A Designed Minibinder for a DUF1573 Domain-Containing Protein

The target is a DUF1573 domain-containing protein from Mycobacteriaceae, and the binder is a minibinder of 82 residues.

Target sequence: MPSVEPYGTVPEAARISLTINGIPSHTVTAGGPPTEVEVTLCNDSAVAYPQVGVVLVLSHCSCAPGPLSIPTGSVERFDDAAASWIPVTPATAGTGMDFLAGYSNVRELPKGKTTTMRYRIALDASMTAGEGGVEAVAVTPEPLNQIGSAELSFAVVT

Starting binder sequence: MSLKERVRKIVKEDPDYQKKLVELANEQLKKIEKYGKVDEDMKEFADEILYFIDNYPEFLISPVRDYLKQVAERIKEVYENQ

Structures and binding effects alike were computed here, not measured.

The first design carried one edit, R74Y, in helix 4 of the binder. R74Y appeared beneficial to predicted binding, and it was carried forward. Arg74 had lain against the target's Pro67 and Leu68, and Tyr74 covered the same two residues. Both are nonpolar, so an uncharged aromatic ring probably suited them better than a charged chain. Elsewhere, the binder's Tyr17 picked up a contact with the target's Tyr7, while Phe59 let go of the target's Glu5.

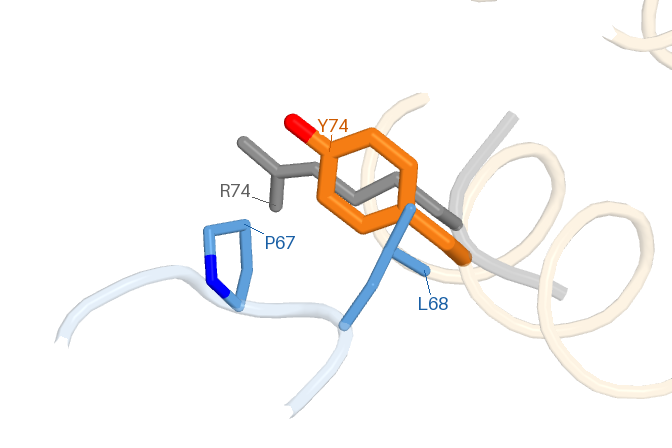
R74Y, with the old side chain in gray, the new one in orange and the target's Pro67 and Leu68 in blue. Here and below, any dashes link polar atoms that lie close in one sampled model; the discussion ignores those that don't recur across predictions.

The next design made the edit V64L, also in helix 4. It was predicted to leave affinity for the target about as it was, so Val64 stayed in the running best. Val64 had touched the target's Met97 and Phe99; Leu64 kept Met97 but lost Phe99. The binder's Glu58 gained contacts with the target's Pro6 and Tyr7. The longer side chain seems to have traded one contact for others at no clear profit.

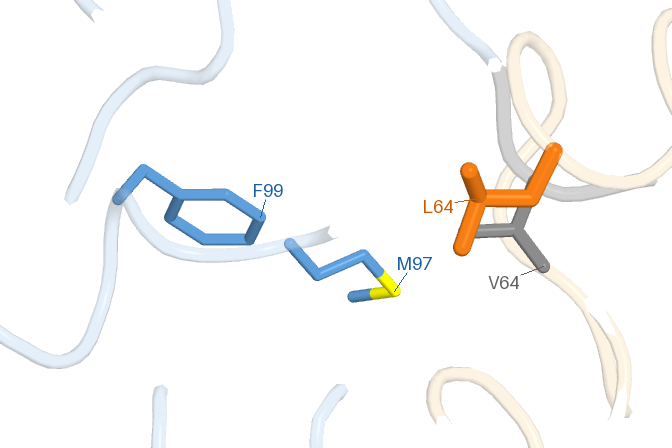
V64L, shown with the target's Met97 and Phe99.

Two edits followed in the loop before helix 4: Y56W and E58F. Swapped into the running best together, they were predicted to impair binding severely, and neither was kept. Tyr56 had rested on the target's Met1 and Pro2, and Glu58 on its Thr9. The model found no dependable placement for the new pair, so there are no new contacts to compare. Two bulky aromatic groups so close together may have been too much for this stretch, though the result does not say which edit did the harm.

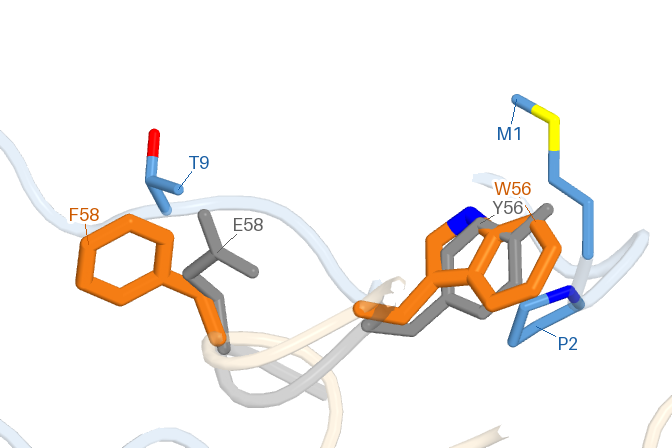
Y56W and E58F, laid onto the earlier design's pose, with the target's Met1, Pro2 and Thr9.

The next pair was I61H and P63H, at the junction of the same loop and helix 4. Following these edits, the complex was predicted to show greatly impaired binding, and the running best stood. Ile61 had nestled among the target's Phe99, Val139, Leu144 and Gln146, while Pro63 had leaned on Val57 and Val137. With both histidines in place, no trustworthy pose emerged. Histidine is more polar than either original residue, a likely poor match for so greasy a surface.

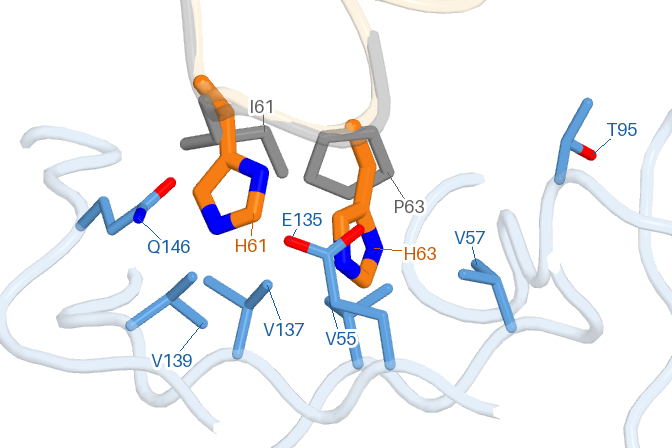
I61H and P63H, laid onto the earlier design's pose, with the target's Val55, Val57, Thr95, Glu135, Val137, Val139 and Gln146.

K12N, in helix 1, and Y67H, in helix 4, were tried together. With both introduced, the predicted verdict for binding was impairment, and both were dropped. Lys12 had only grazed the target's Ser3, and Asn12 made similarly faint contact with Met1, Pro2 and Ser3. Position 67 changed more: Tyr67 had covered the target's Ile70 and Thr95, whereas His67 reached only Ala93. The smaller ring probably could not span the same ground.

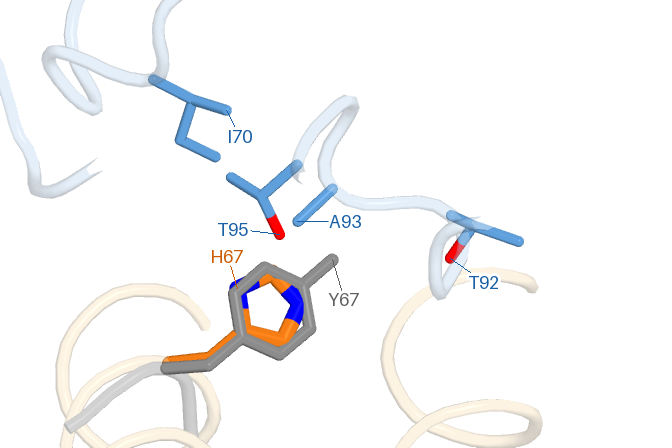
Y67H, shown with the target's Ile70, Thr92, Ala93 and Thr95.

The same tyrosine was edited again in the next design, which paired D16E, in a binder loop, with Y67R. With these two edits, the complex was predicted to form less readily, and the running best was unchanged. Residue 16 had no steady contact with the target before or after. Arg67 kept the target's Ile70 but gave up Thr95, which His67 had also lost. Replacing an aromatic ring with a charged chain probably cost some of the fit here.

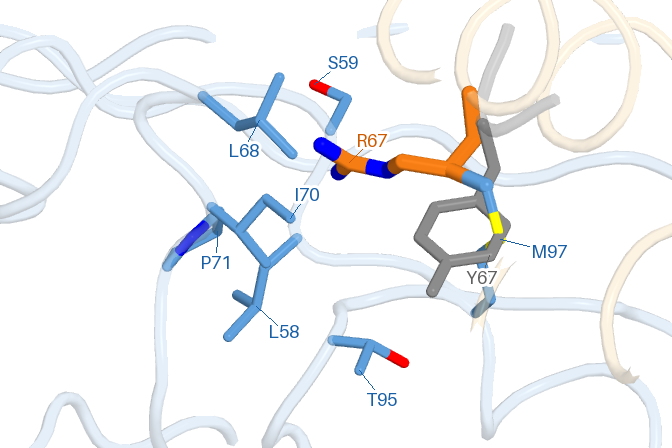
Y67R, shown with the target's Leu58, Ser59, Leu68, Ile70, Pro71, Thr95 and Met97.

V22A, in helix 2, and Q70E, in helix 4, came next. The pair appeared detrimental to predicted binding and was set aside. Val22 had touched the target's Met97; Ala22 had no steady contact. Gln70 had lain on the target's His60 and Leu68, with side-chain hydrogen bonds to His60 and to the backbone of Leu68. Glu70 kept its hold on His60 but lost Leu68 altogether. A negative charge is probably a poor neighbor for that leucine, though the smaller residue at position 22 may share the blame.

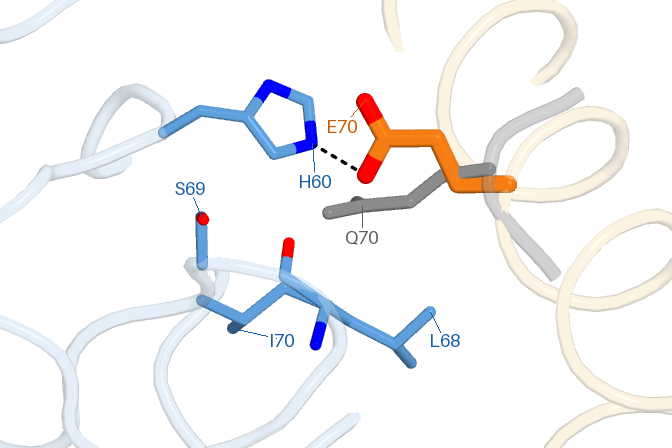
Q70E, shown with the target's His60, Leu68, Ser69 and Ile70.

V22M and I61Y were then made together. This pair was predicted to weaken affinity for the target drastically, and neither edit was kept. Val22 had sat against the target's Met97, and Ile61 against Phe99, Val139, Leu144 and Gln146. No reliable pose came back for the edited binder. Tyrosine would bring a polar hydroxyl group into mostly nonpolar surroundings, a plausible difficulty, but the larger Met22 could equally have been at fault.

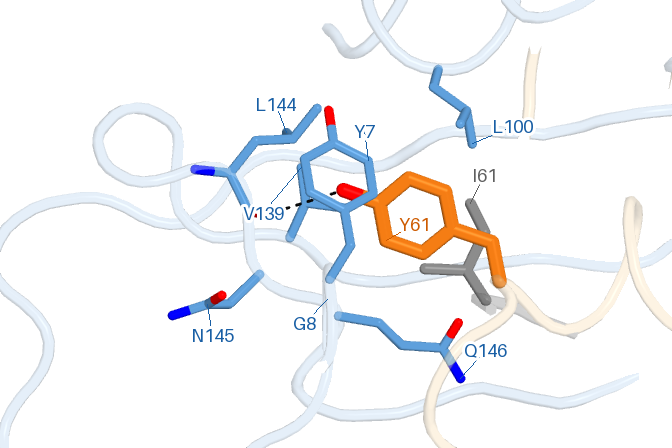
I61Y, shown with the target's Tyr7, Gly8, Leu100, Val139, Leu144, Asn145 and Gln146.

The next design combined L29Y, in helix 2, with I61F. Swapped into the running best, the two changes were predicted to boost binding, and both were carried forward. Leu29 had touched only the target's Leu68; Tyr29 reached Pro67 as well. Phe61 kept Phe99, Leu144 and Gln146, gave up Val139, and added Tyr7 and Asn145. The larger aromatic side chains probably covered more of the target, but the two contributions cannot be separated. The binder's Tyr67 lost Ile70 in the process, so that contact was apparently not essential.

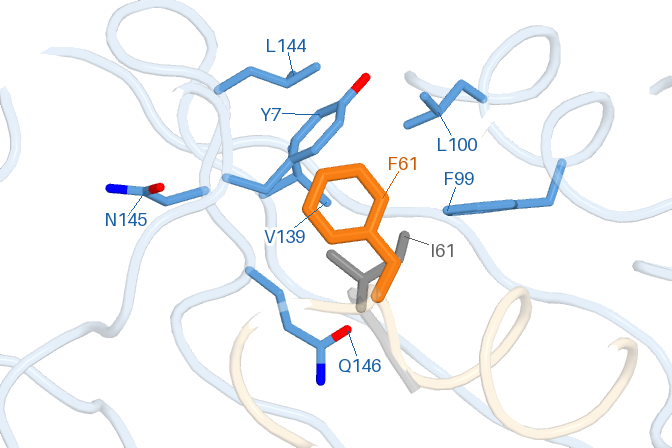
I61F, shown with the target's Tyr7, Phe99, Leu100, Val139, Leu144, Asn145 and Gln146.

V22I and P63D were the next two edits. Following them, the complex was predicted to show severely impaired binding, and the running best stayed as it was. Val22 had rested on the target's Gly96 and Met97, and Pro63 on Phe99 and Val137. The edited design gave no pose worth trusting. Isoleucine is a modest enlargement of valine, whereas aspartate puts a charge where a nonpolar residue had met nonpolar neighbors. The second change looks the likelier culprit, though it was not tested alone.

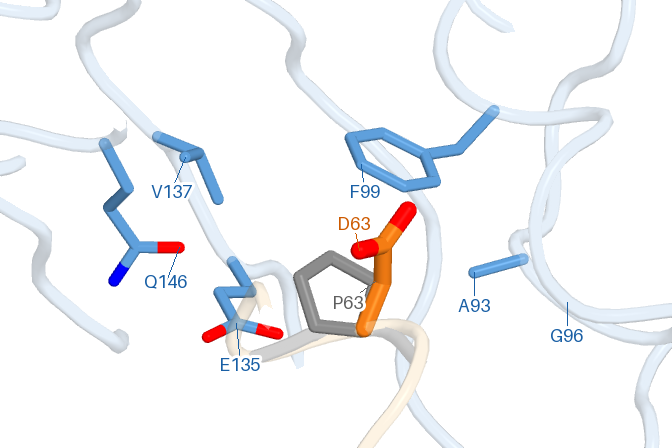
P63D, laid onto the earlier design's pose, with the target's Ala93, Gly96, Phe99, Glu135, Val137 and Gln146.

V22A returned in the next design, this time beside Q70H. With both introduced, the predicted verdict for binding was improvement, and both were carried forward. Ala22 made only light contact with the target's Thr95, Gly96 and Met97. Gln70 had touched His60 and bonded to the backbone of Leu68; His70 lost that hydrogen bond but lay against both residues. An aromatic ring probably suits this patch better than the earlier glutamate, although the rest of the binder had also changed in between.

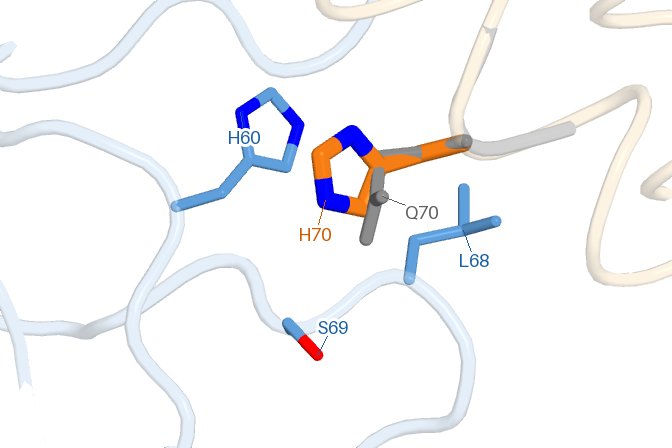
Q70H, shown with the target's His60, Leu68 and Ser69.

K30E, in helix 2, was then combined with a second attempt at V64L. With these edits, the complex was predicted to form more readily, and both were carried forward. Residue 30 had no steady contact with the target before or after. Val64 had touched the target's Met97; Leu64 touched Gly96 too. The larger side chain probably filled its site a little better. Since V64L had made no clear difference earlier, the gain may owe something to K30E or to the altered surroundings, and the contacts cannot settle which.

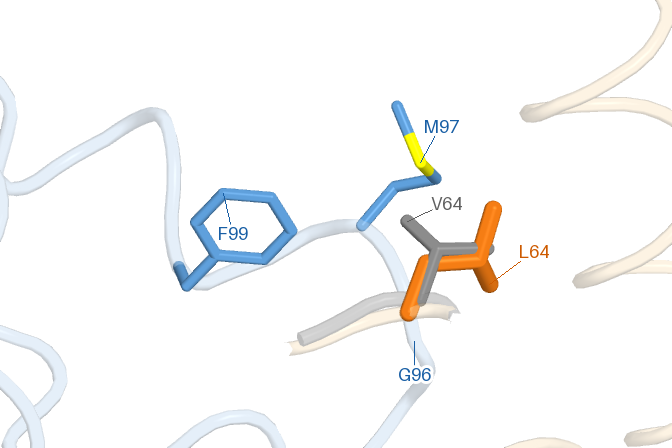
V64L in the later design, shown with the target's Gly96, Met97 and Phe99.

The next design paired F61I, which restored the original residue, with S62P, at the start of helix 4. The two appeared strongly detrimental to predicted binding, and neither was kept. Phe61 had touched the target's Phe99, Leu100, Val139, Leu144, Asn145 and Gln146; Ile61 lost four of these while gaining Tyr7, Met97 and Val137. Ser62 had made hydrogen bonds to Glu135 and Gln146. Pro62 only lay against Glu135, Ser149 and Glu151, and proline's side chain cannot replace such bonds, a probable part of the loss.

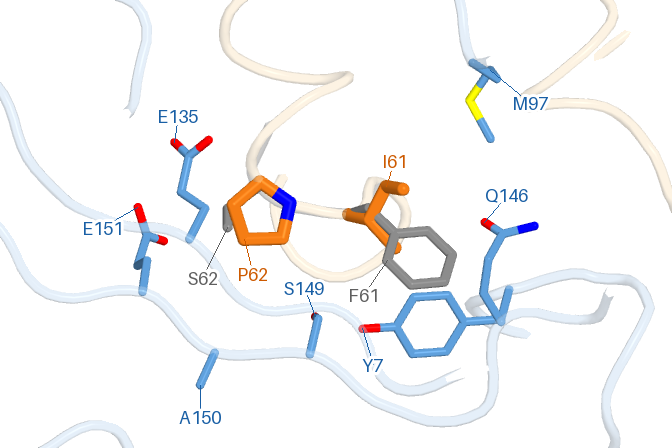
F61I and S62P, with the old binder laid onto the new pose and the target's Tyr7, Met97, Glu135, Gln146, Ser149, Ala150 and Glu151.

N26L, in helix 2, was tried with D66E, in helix 4. This pair was predicted to weaken affinity for the target, and it was not adopted. The side chain of Asn26 had bonded to the backbone of the target's Thr95; Leu26 still touched Thr95 but, being nonpolar, could not keep that bond, which probably hurt. Asp66 had sat near the like-charged Glu135 and Glu151, while Glu66 merely brushed His60. Easing that repulsion evidently did not rescue the design.

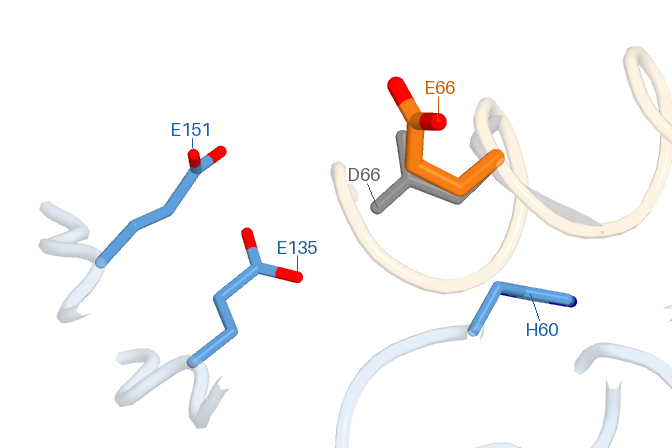
D66E, shown with the target's His60, Glu135 and Glu151.

Y56Q and S62F came next. Swapped into the running best, they were predicted to impair binding, so Tyr56 and Ser62 remained. Gln56 still lay on the target's Met1 and Pro2 but lost the side-chain hydrogen bond to the backbone of Met1. Phe62 kept the backbone bond to Gln146 and covered Glu135, Ser149 and Glu151, yet lost serine's side-chain bonds to Glu135 and Gln146. Added bulk probably did not repay the lost polar contacts.

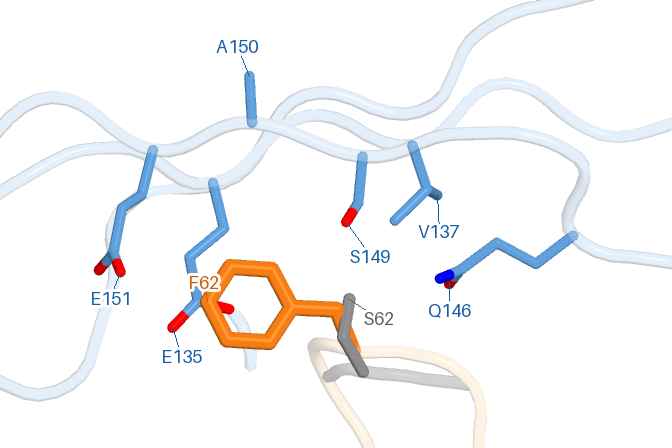
S62F, shown with the target's Glu135, Val137, Gln146, Ser149, Ala150 and Glu151.

Y17R and A22L, both in helix 2, were then made together. Following them, the complex was predicted to show impaired binding, and neither was kept. Arg17 still touched the target's Tyr7, as Tyr17 had, and Leu22 met Thr95 and Met97 more firmly than Ala22. Elsewhere, the binder's Gln18 lost Met97 and Glu58 lost Thr9. Those losses may have contributed, but the contacts do not show which edit was responsible.

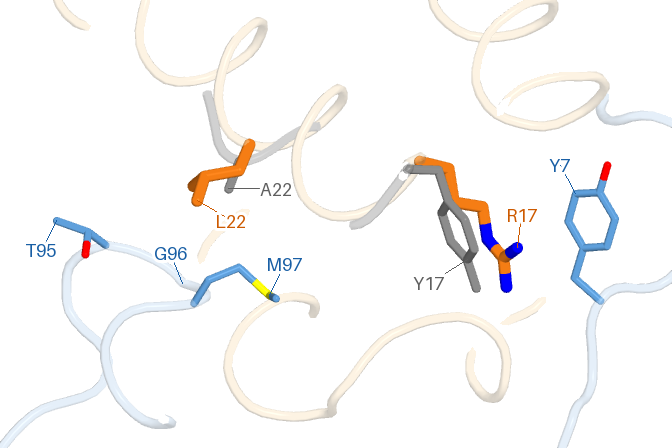
A22L and Y17R, shown with the target's Tyr7, Thr95, Gly96 and Met97.

The next two edits were Y56M and D66N. With both introduced, the predicted verdict for binding was severe impairment, and the running best was retained. Tyr56 had covered the target's Met1 and Pro2 and bonded to the backbone of Met1; Asp66 had sat near Glu135 and Glu151. No dependable pose was obtained. Methionine lacks tyrosine's hydroxyl group, which may matter at position 56. Removing the negative charge at 66 might have been expected to help, and the contacts do not explain why it did not.

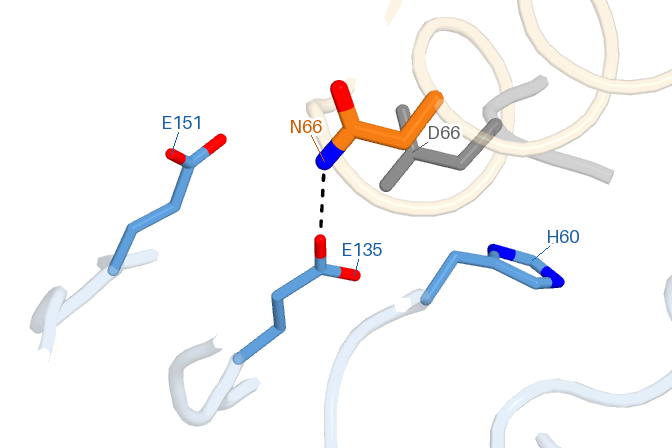
D66N, shown with the target's His60, Glu135 and Glu151.

K12F, in helix 1, was paired with Y56L. With these edits, the complex was predicted to form far less readily, and both were rejected. Phe12 gained the target's Pro2 and Met97 in place of a backbone hydrogen bond from Lys12 to Ser3. Leu56, however, had no steady contact where Tyr56 had held Met1 and Pro2, and the whole pose shifted. Leucine offers neither an aromatic ring nor a hydroxyl group, a probable reason for the lost anchor.

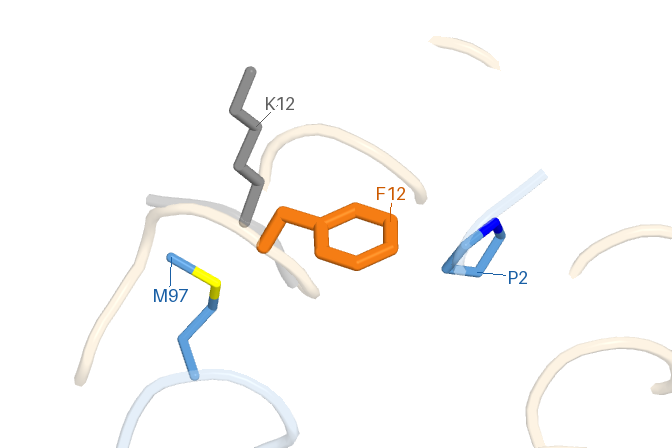
K12F, with the old binder laid onto the new pose and the target's Pro2 and Met97.

The overall best was therefore the design that had gained K30E and V64L. It also carried R74Y, L29Y, I61F, V22A and Q70H, and it was predicted to bind far better than the start.

Final binder sequence: MSLKERVRKIVKEDPDYQKKLAELANEQYEKIEKYGKVDEDMKEFADEILYFIDNYPEFLFSPLRDYLKHVAEYIKEVYENQ

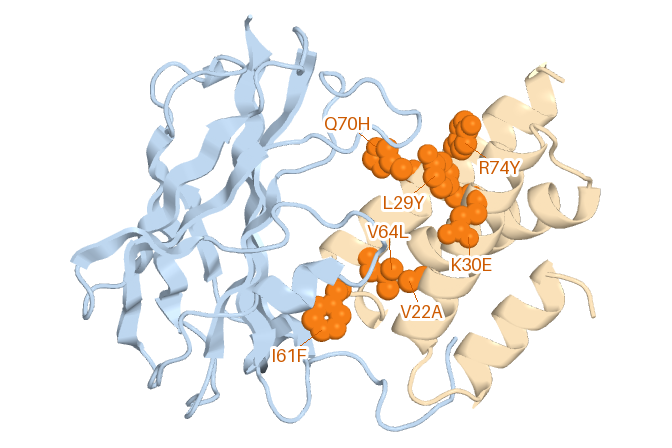
The whole final complex, with the target in pale blue, the binder in pale orange and the side chains that differ from the start as orange spheres.

The predictions favor a binder that meets this target with aromatic and nonpolar side chains, held in place by a few polar contacts. Tyrosine at binder position 74 suits the target's Pro67 and Leu68, the one gain here that came from a single edit. Tyr29 reaches the same pair, and His70 joins Leu68 to His60; glutamate at 70 fared worse. At position 61, the predictions favor phenylalanine over isoleucine, histidine or tyrosine, though always with another edit alongside. Pro63 should probably stay nonpolar, since histidine and aspartate both accompanied severe losses.

Tyr56 is best left alone: tryptophan, glutamine, methionine and leucine all appeared in weaker designs. Ser62 and Asn26 seem worth keeping for their hydrogen bonds, and Tyr67 for its reach to Thr95. Near Met97, alanine at 22 and leucine at 64 belong to the best design, but neither has a clear benefit of its own. Asp66 remains a puzzle, sitting beside like charges yet replaced without success. Above all, the predictions advise against placing charge in the nonpolar patches, or trading a hydrogen bond for bulk alone.